# Reshaping a nanobody's interface with an ACB domain-containing protein

The target was an ACB domain-containing protein from Ecdysozoa: MGSAVEEAFEKSAADVRNLKSRPTDSELLEVYGLYKQATVGDNNEDAPRFLEFKAKSKWSAWKSYEGISKEEAMQKYTEKVQELVKKYGLT

The starting binder was a 114-residue nanobody: DVQLQESGGGLVQAGGSLRLSCAASGSLSNIYYAGWWRQAPGKEREFVARITSLGATFLADSVKGRFTISIDSAENTLALQMNRLKPEDTAVYYCFAKFDRSYWGQGTQVTVSS

Structure prediction before any mutation:
Amino acid sequence: MGSAVEEAFEKSAADVRNLKSRPTDSELLEVYGLYKQATVGDNNEDAPRFLEFKAKSKWSAWKSYEGISKEEAMQKYTEKVQELVKKYGLT
Amino acid sequence: DVQLQESGGGLVQAGGSLRLSCAASGSLSNIYYAGWWRQAPGKEREFVARITSLGATFLADSVKGRFTISIDSAENTLALQMNRLKPEDTAVYYCFAKFDRSYWGQGTQVTVSS
């Protein structure tokens, strides 16, 4: 049995894959970091090496949410995806 | 090394407003996150608000709807707008920034009279 927060989160995860246009890199990083915080929790991985810019950006986005509860991360994720749906439209 | 310096604290009547500022010696655009923590006498330091490098904000439940956090990239300052202040908001407020390590300011006193 999923909570309302969990149900909205799962819907948002589906919606973000069906946007009519690709969000900016910053928007995608924010969504990624919140998704990881919501599903895994705090980022306890070692920072990737400098030469892997994409991996470092994702790592940093996730790290920036350390200490935020999974539930609060789900709520923020849903809010952000709803903004993206309004901005970009759904297929 | 990053140095953080708070300003804007003081005495205010309940229901009033204050704006705290935190000047940083290093670029705030390179943070993982920055924020404000506070410590009342006899209590542990507690979270108030944070903002991430991507602009996401989080506030403690006790201050949601009353406080707003922001970064001014041009001035390289972190701000906390505090509205509808209550006596229980009385504390020393600390600026905090997380880079590869944690940096704390010296704190600024906020006193809310009933």
């Amino acid at each position: 049995m999923g909570s309302a927060v969990e149900e909205a989160f799962e819907k948002s995860a589906a919606d973000v894959r069906n946007l009519k246009s690709r969000p900016t890199d910053s928007e995608l990083l924010e969504v990624y970091g919140l998704y990881k915080q919501a599903t895994v929790g705090d980022n306890n991985e070692d920072a990737p090496r400098f030469l892997e810019f994409k991996a470092k950006s994702k790592w940093s986005a996730w790290k920036s949410y350390e200490g935020i509860s999974k539930e609060e991360a789900m709520q923020k994720y849903t809010e952000k995806v709803q903004e993206l749906v309004k901005k970009y439209g759904l297929t | 090394d990053v140095q953080l310096q708070e300003s804007g604290g003081g005495l205010v009547q309940a229901g009033g407003s204050l704006r705290l500022s935190c000047a940083a010696s290093g670029s705030l655009s390179n943070i993982y996150y920055a924020g404000w923590w506070r410590q009342a006498p006899g209590k542990e330091r507690e979270f108030v608000a944070r903002i991430t490098s991507l602009g996401a904000t989080f506030l403690a439940d006790s201050v949601k709807g009353r406080f707003t956090i922001s970064i001014d990239s041009a001035e390289n300052t972190l701000a906390l707008q505090m509205n509808r202040l209550k006596p229980e908001d009385t504390a020393v407020y600390y600026c905090f920034a997380k880079f590869d390590r944690s940096y704390w300011g010296q704190g600024t006193q906020v006193t809310v009279s009933s």

The site was mostly helical, taking in target Leu29 and Glu30, a stretch from Trp59 to Tyr65, and Glu72, Lys76 and Lys80, along with a loop from Glu66 to Ile68. The nanobody met it through CDR1 and CDR2. Numbering runs sequentially along each chain and follows no antibody scheme.

Every structure and every effect on binding below was computed, and none was measured. Each step applied one or more replacements to the incumbent, the best design so far.

## Arg50 and the aromatic side chains

Step 1 made R50Y in CDR2, and its predicted affinity came out far behind the incumbent's. Binder Arg50 had hydrogen-bonded to the backbone of target Ser64 and Glu66 while resting against Ile68. The variant could not be placed reliably, plausibly because tyrosine cannot reproduce arginine's spread of hydrogen-bond donors.

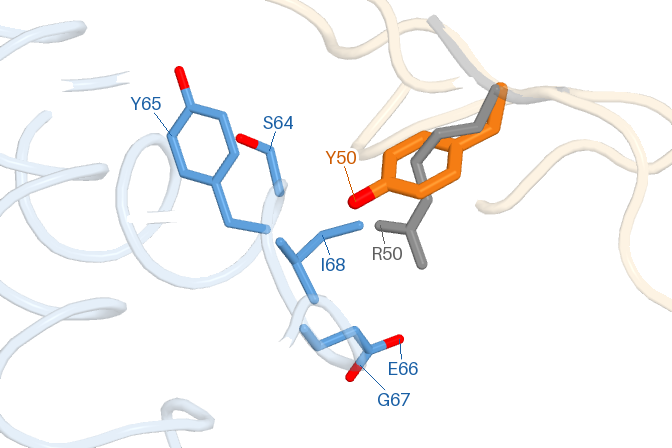
R50Y laid onto the earlier pose beside target Ser64 to Ile68, with the old side chain gray, the new one orange and target residues blue. Each close-up shows one of several predicted models, with close polar atoms joined by dashes; only those that persist from model to model count as bonds in the text.

Step 2 paired Y33H with F58A, a change predicted to reduce affinity sharply. In CDR1, Tyr33 had touched target Ser64 and hydrogen-bonded to Glu66. In CDR2, Phe58 had lain against target Tyr65, Ile68, Glu72 and Lys76, a surface alanine is too small to cover. No dependable pose emerged, and either replacement could have been responsible.

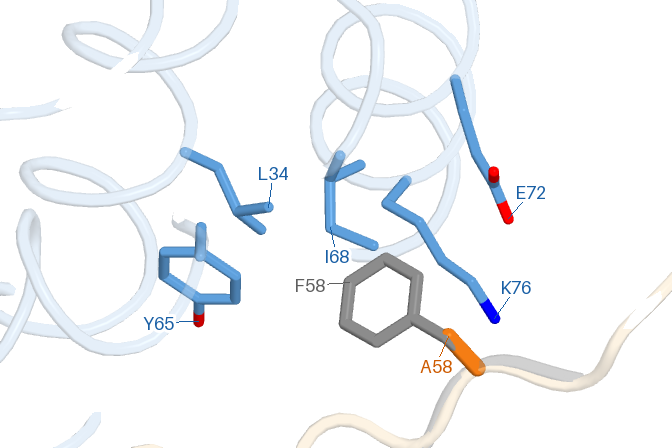
F58A laid onto the earlier pose among target Tyr65, Ile68, Glu72 and Lys76.

In step 3, with Y33Q alone installed, the nanobody was modelled as a far inferior binder. Glutamine can donate a hydrogen bond, yet the complex became uncertain, suggesting that polarity could not stand in for the ring beside target Ser64 and Glu66.

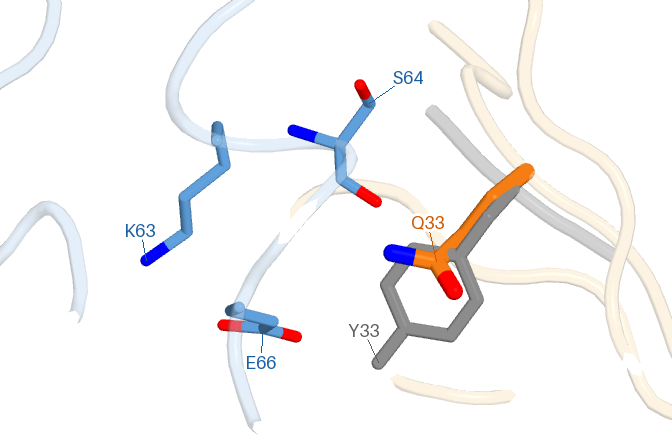
Y33Q laid onto the earlier pose near target Lys63, Ser64 and Glu66.

Step 4, Y32H with F58D, was expected to make binding much weaker. Binder Tyr32 had leaned on target Trp59, Lys63 and Ser64. Histidine offered a smaller ring there, while aspartate would bring a negative charge near target Ile68 and Glu72. Both were plausible costs, but no convincing pose was found.

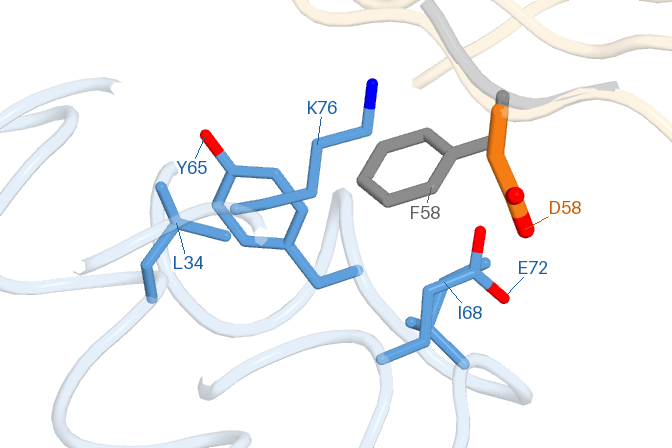
F58D laid onto the earlier pose among target Tyr65, Ile68, Glu72 and Lys76.

For step 5, Y32F with F58Y, the computed result was a heavy loss relative to the incumbent. Both rings survived, with one hydroxyl removed and another added, yet the binder's placement became unreliable. The earlier contacts did not explain such sensitivity.

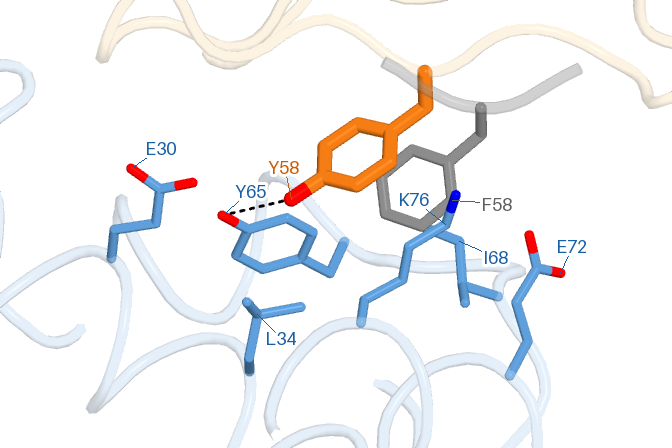
F58Y with target Glu30, Leu34, Tyr65, Ile68, Glu72 and Lys76.

Step 6 combined Y33T, L54I and F58S, and predicted affinity fell far behind. Two rings became small polar groups, and binder Leu54, which had contacted target Leu29 and Glu30, changed shape. Lost packing was a likely cause, though the pose was too uncertain to say where.

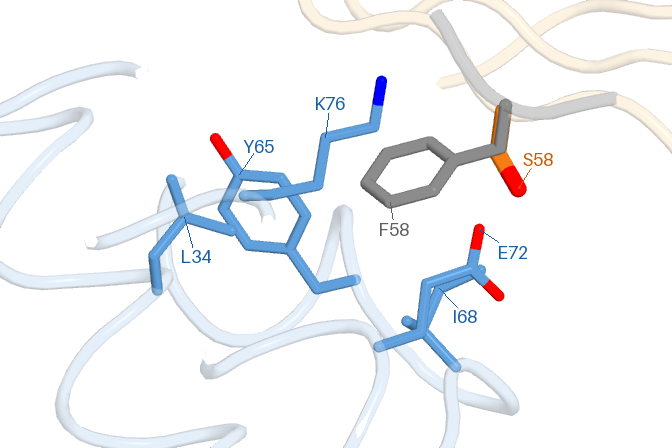
F58S laid onto the earlier pose among target Tyr65, Ile68, Glu72 and Lys76.

## Around target Glu66 and Leu29

Step 7 made K98R in CDR3, a replacement predicted to enhance affinity. Binder Lys98 had only grazed target Glu66, whereas arginine formed a salt bridge with it. Arginine's longer reach and broad charged tip probably outweighed its closeness to the like charge of target Lys63. This design became the incumbent.

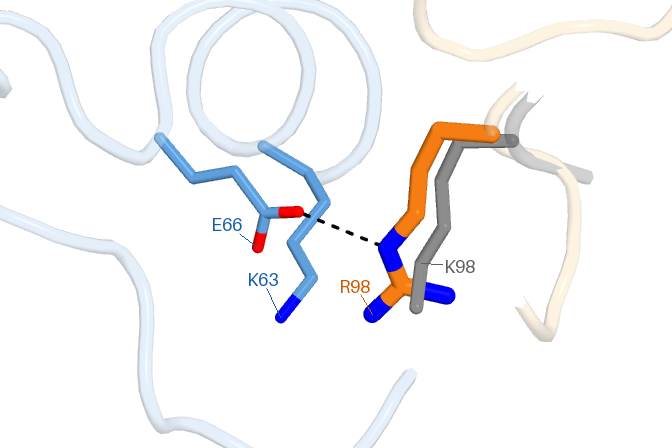
K98R beside target Lys63 and Glu66.

With Y33F, T52I and R98S installed in step 8, the design was modelled as a much poorer binder, with no trustworthy pose. Serine could not keep the salt bridge, and phenylalanine could not hydrogen-bond to target Glu66. Isoleucine also added bulk where binder Thr52 had met target Ser64 and Tyr65. Their effects could not be separated.

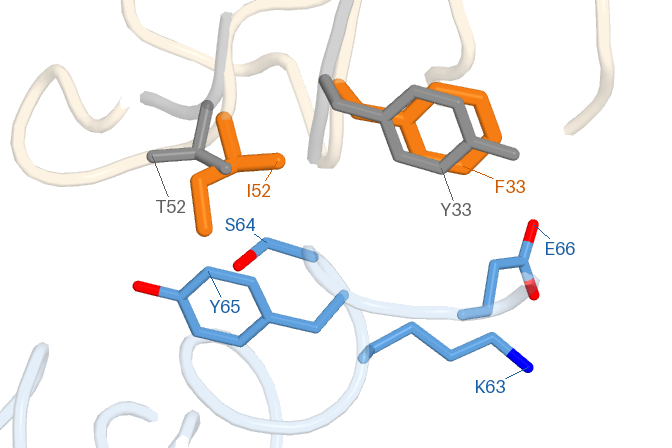
T52I and Y33F laid onto the earlier pose beside target Lys63 to Glu66.

Step 9, L54I alone, was expected to weaken binding greatly. Isoleucine still touched target Leu29 and Glu30, but binder Tyr32 lost its contact with target Ser64, and binder Thr57 lost its backbone hydrogen bond to target Lys76. Branching closer to the backbone may have nudged the nanobody out of register.

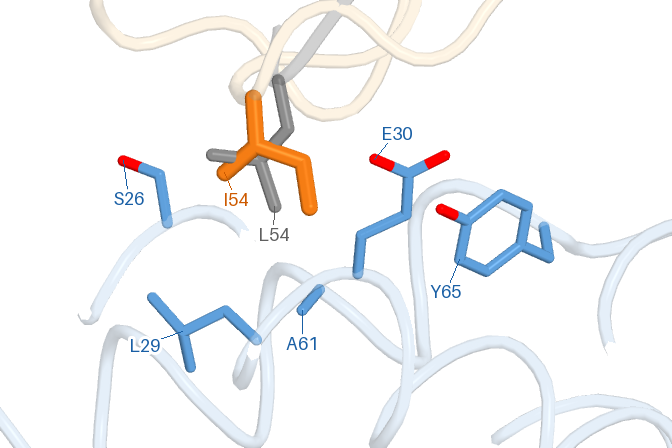
L54I with target Ser26, Leu29, Glu30, Ala61 and Tyr65.

Step 10 joined Y33F to F99Y, and the computed result was a gain over the incumbent. Binder Phe33 gave up the hydrogen bond to target Glu66 and only brushed that residue and Ser64. Position 99, in CDR3, made no lasting target contact before or after. The contacts did not explain the gain, but the hydroxyl at 33 appeared dispensable in this setting. Both replacements were carried forward.

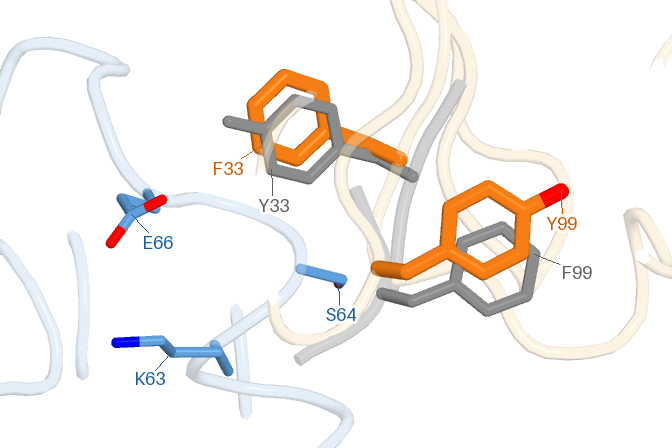
Y33F and F99Y with target Lys63, Ser64 and Glu66.

## CDR1 and CDR2 along the helices

Step 11 made Y32L and T57D, and predicted affinity came out far behind. Binder Tyr32, by now also touching target Ser60, lost its broad ring. Aspartate might seem a match for target Lys76, but Thr57 had bonded to that lysine through its backbone, so a charge was no assured help. The variant had no reliable pose.

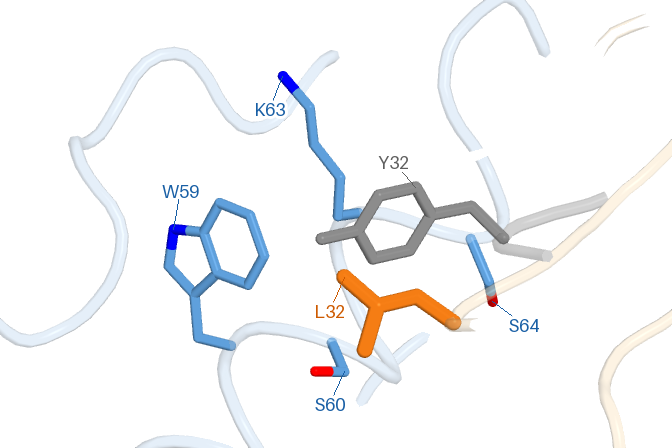
Y32L beside target Trp59, Ser60, Lys63 and Ser64.

Step 12, T52L, was predicted to reduce affinity severely. Binder Thr52 had sat against target Ser64 and Tyr65, while leucine met Ser60 and Ala61 in a different pose. The original fit probably had no room for the larger side chain.

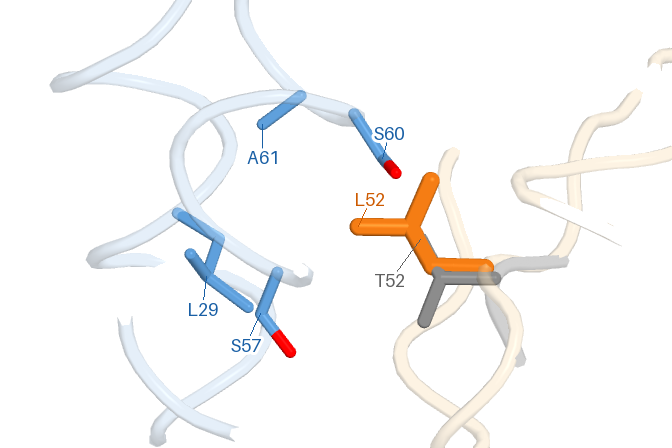
T52L with the old binder laid onto the new pose, near target Leu29, Ser57, Ser60 and Ala61.

With T57P installed in step 13, the nanobody was modelled as a far inferior binder and could not be positioned with confidence. Proline restricts the main chain, so it may have distorted the stretch that hydrogen-bonded to target Lys76.

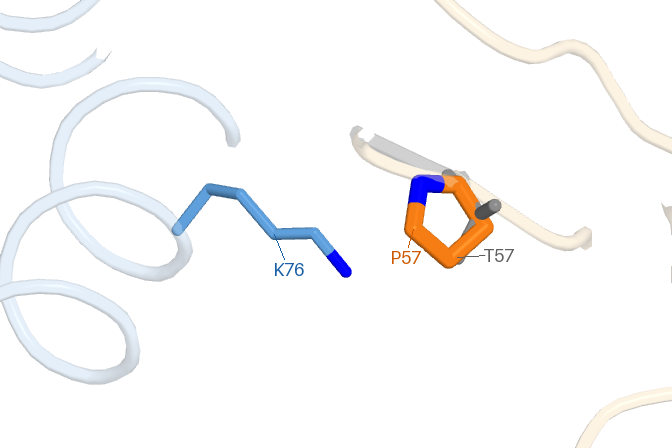
T57P laid onto the earlier pose beside target Lys76.

Step 14, Y32L with A56F, was expected to make binding much weaker. Binder Leu32 kept target Ser60 and Lys63 but lost Trp59 and Ser64. Binder position 56 traded target Tyr65 for Glu30, and its neighbours shifted too: Thr52 lost target Tyr65, Leu54 lost Glu30, and Phe58 exchanged Glu72 for Leu34. This suggested crowding in CDR2, thinner packing in CDR1, or both.

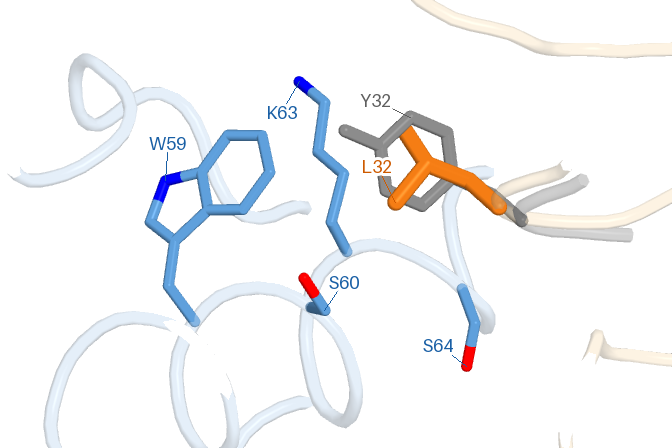
Y32L with target Trp59, Ser60, Lys63 and Ser64.

For F33S in step 15, the computed result was a large loss, with no dependable pose. Binder Phe33 had made only glancing contact with target Ser64 and Glu66, so direct packing hardly explained this. As with Y33Q, the missing ring may have supported the surrounding binder loops.

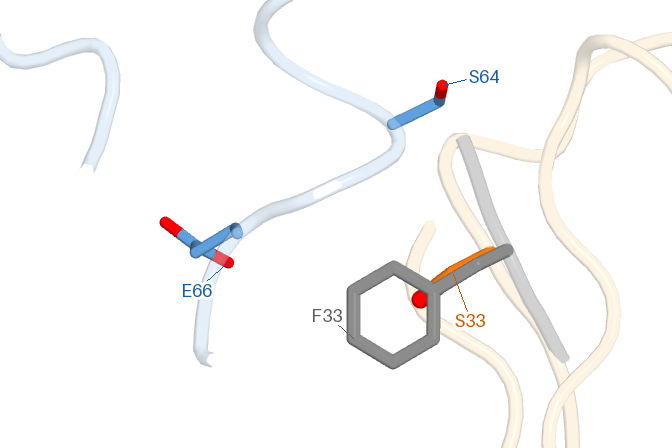
F33S laid onto the earlier pose near target Ser64 and Glu66.

Step 16 combined Y32H, R50L and F58D, and predicted affinity again trailed far behind. Leucine could not supply binder Arg50's hydrogen bonds to the target backbone, and two large rings gave way to smaller, more polar groups. The complex was too uncertain to apportion the loss.

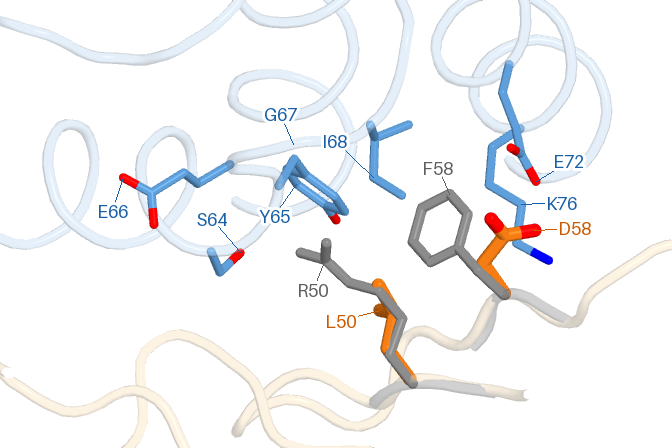
F58D and R50L laid onto the earlier pose near target Ser64 to Ile68, Glu72 and Lys76.

Step 17 made S53A, A56V and L59V, together predicted to enhance affinity. Binder Ala56 had touched only target Tyr65, and valine kept that contact while reaching Glu30, Lys76 and Lys80. Binder position 53 lost a faint contact with target Ser64, and position 59 stayed clear of the target. Valine filling spare space at 56 was the likeliest explanation, although it was never tried alone. All three replacements were kept.

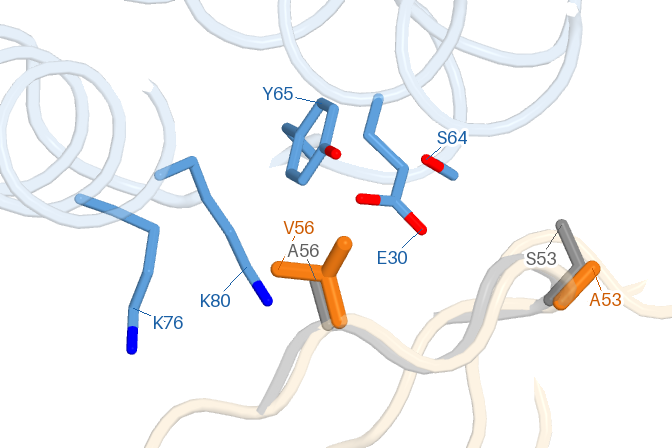
A56V and S53A with target Glu30, Ser64, Tyr65, Lys76 and Lys80.

## What this target wants from a binder

The best design overall carried Y33F, S53A, A56V, L59V, K98R and F99Y. It had a confidently modelled interface and was predicted to bind far better than the start.

Its sequence was: DVQLQESGGGLVQAGGSLRLSCAASGSLSNIYFAGWWRQAPGKEREFVARITALGVTFVADSVKGRFTISIDSAENTLALQMNRLKPEDTAVYYCFARYDRSYWGQGTQVTVSS

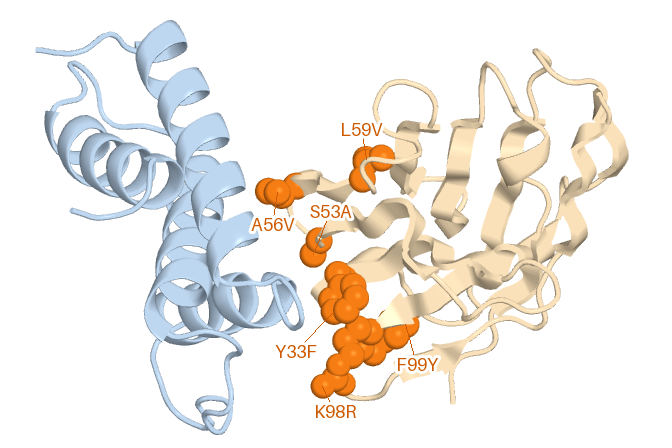
The final complex, with the target pale blue, the binder pale orange and side chains that differ from the start as orange spheres.

The predictions favored an interface carried largely by CDR2. On the binder, that meant arginine at 50 to bond with the target backbone, compact threonine at 52 against target Ser64 and Tyr65, leucine at 54 against target Leu29, and a backbone at 57 able to meet target Lys76. Position 56 accommodated a modest hydrophobic side chain, valine.

Outside CDR2, they favored arginine at 98 opposite target Glu66, and tyrosine or phenylalanine at 33 despite its light final contact. Binder Tyr32 and Phe58 packed broadly and looked worth keeping, though neither was changed alone.

The clearest things to avoid, by these predictions, were tyrosine at 50, extra bulk at 52, isoleucine at 54, proline at 57 and polar side chains without a ring at 33.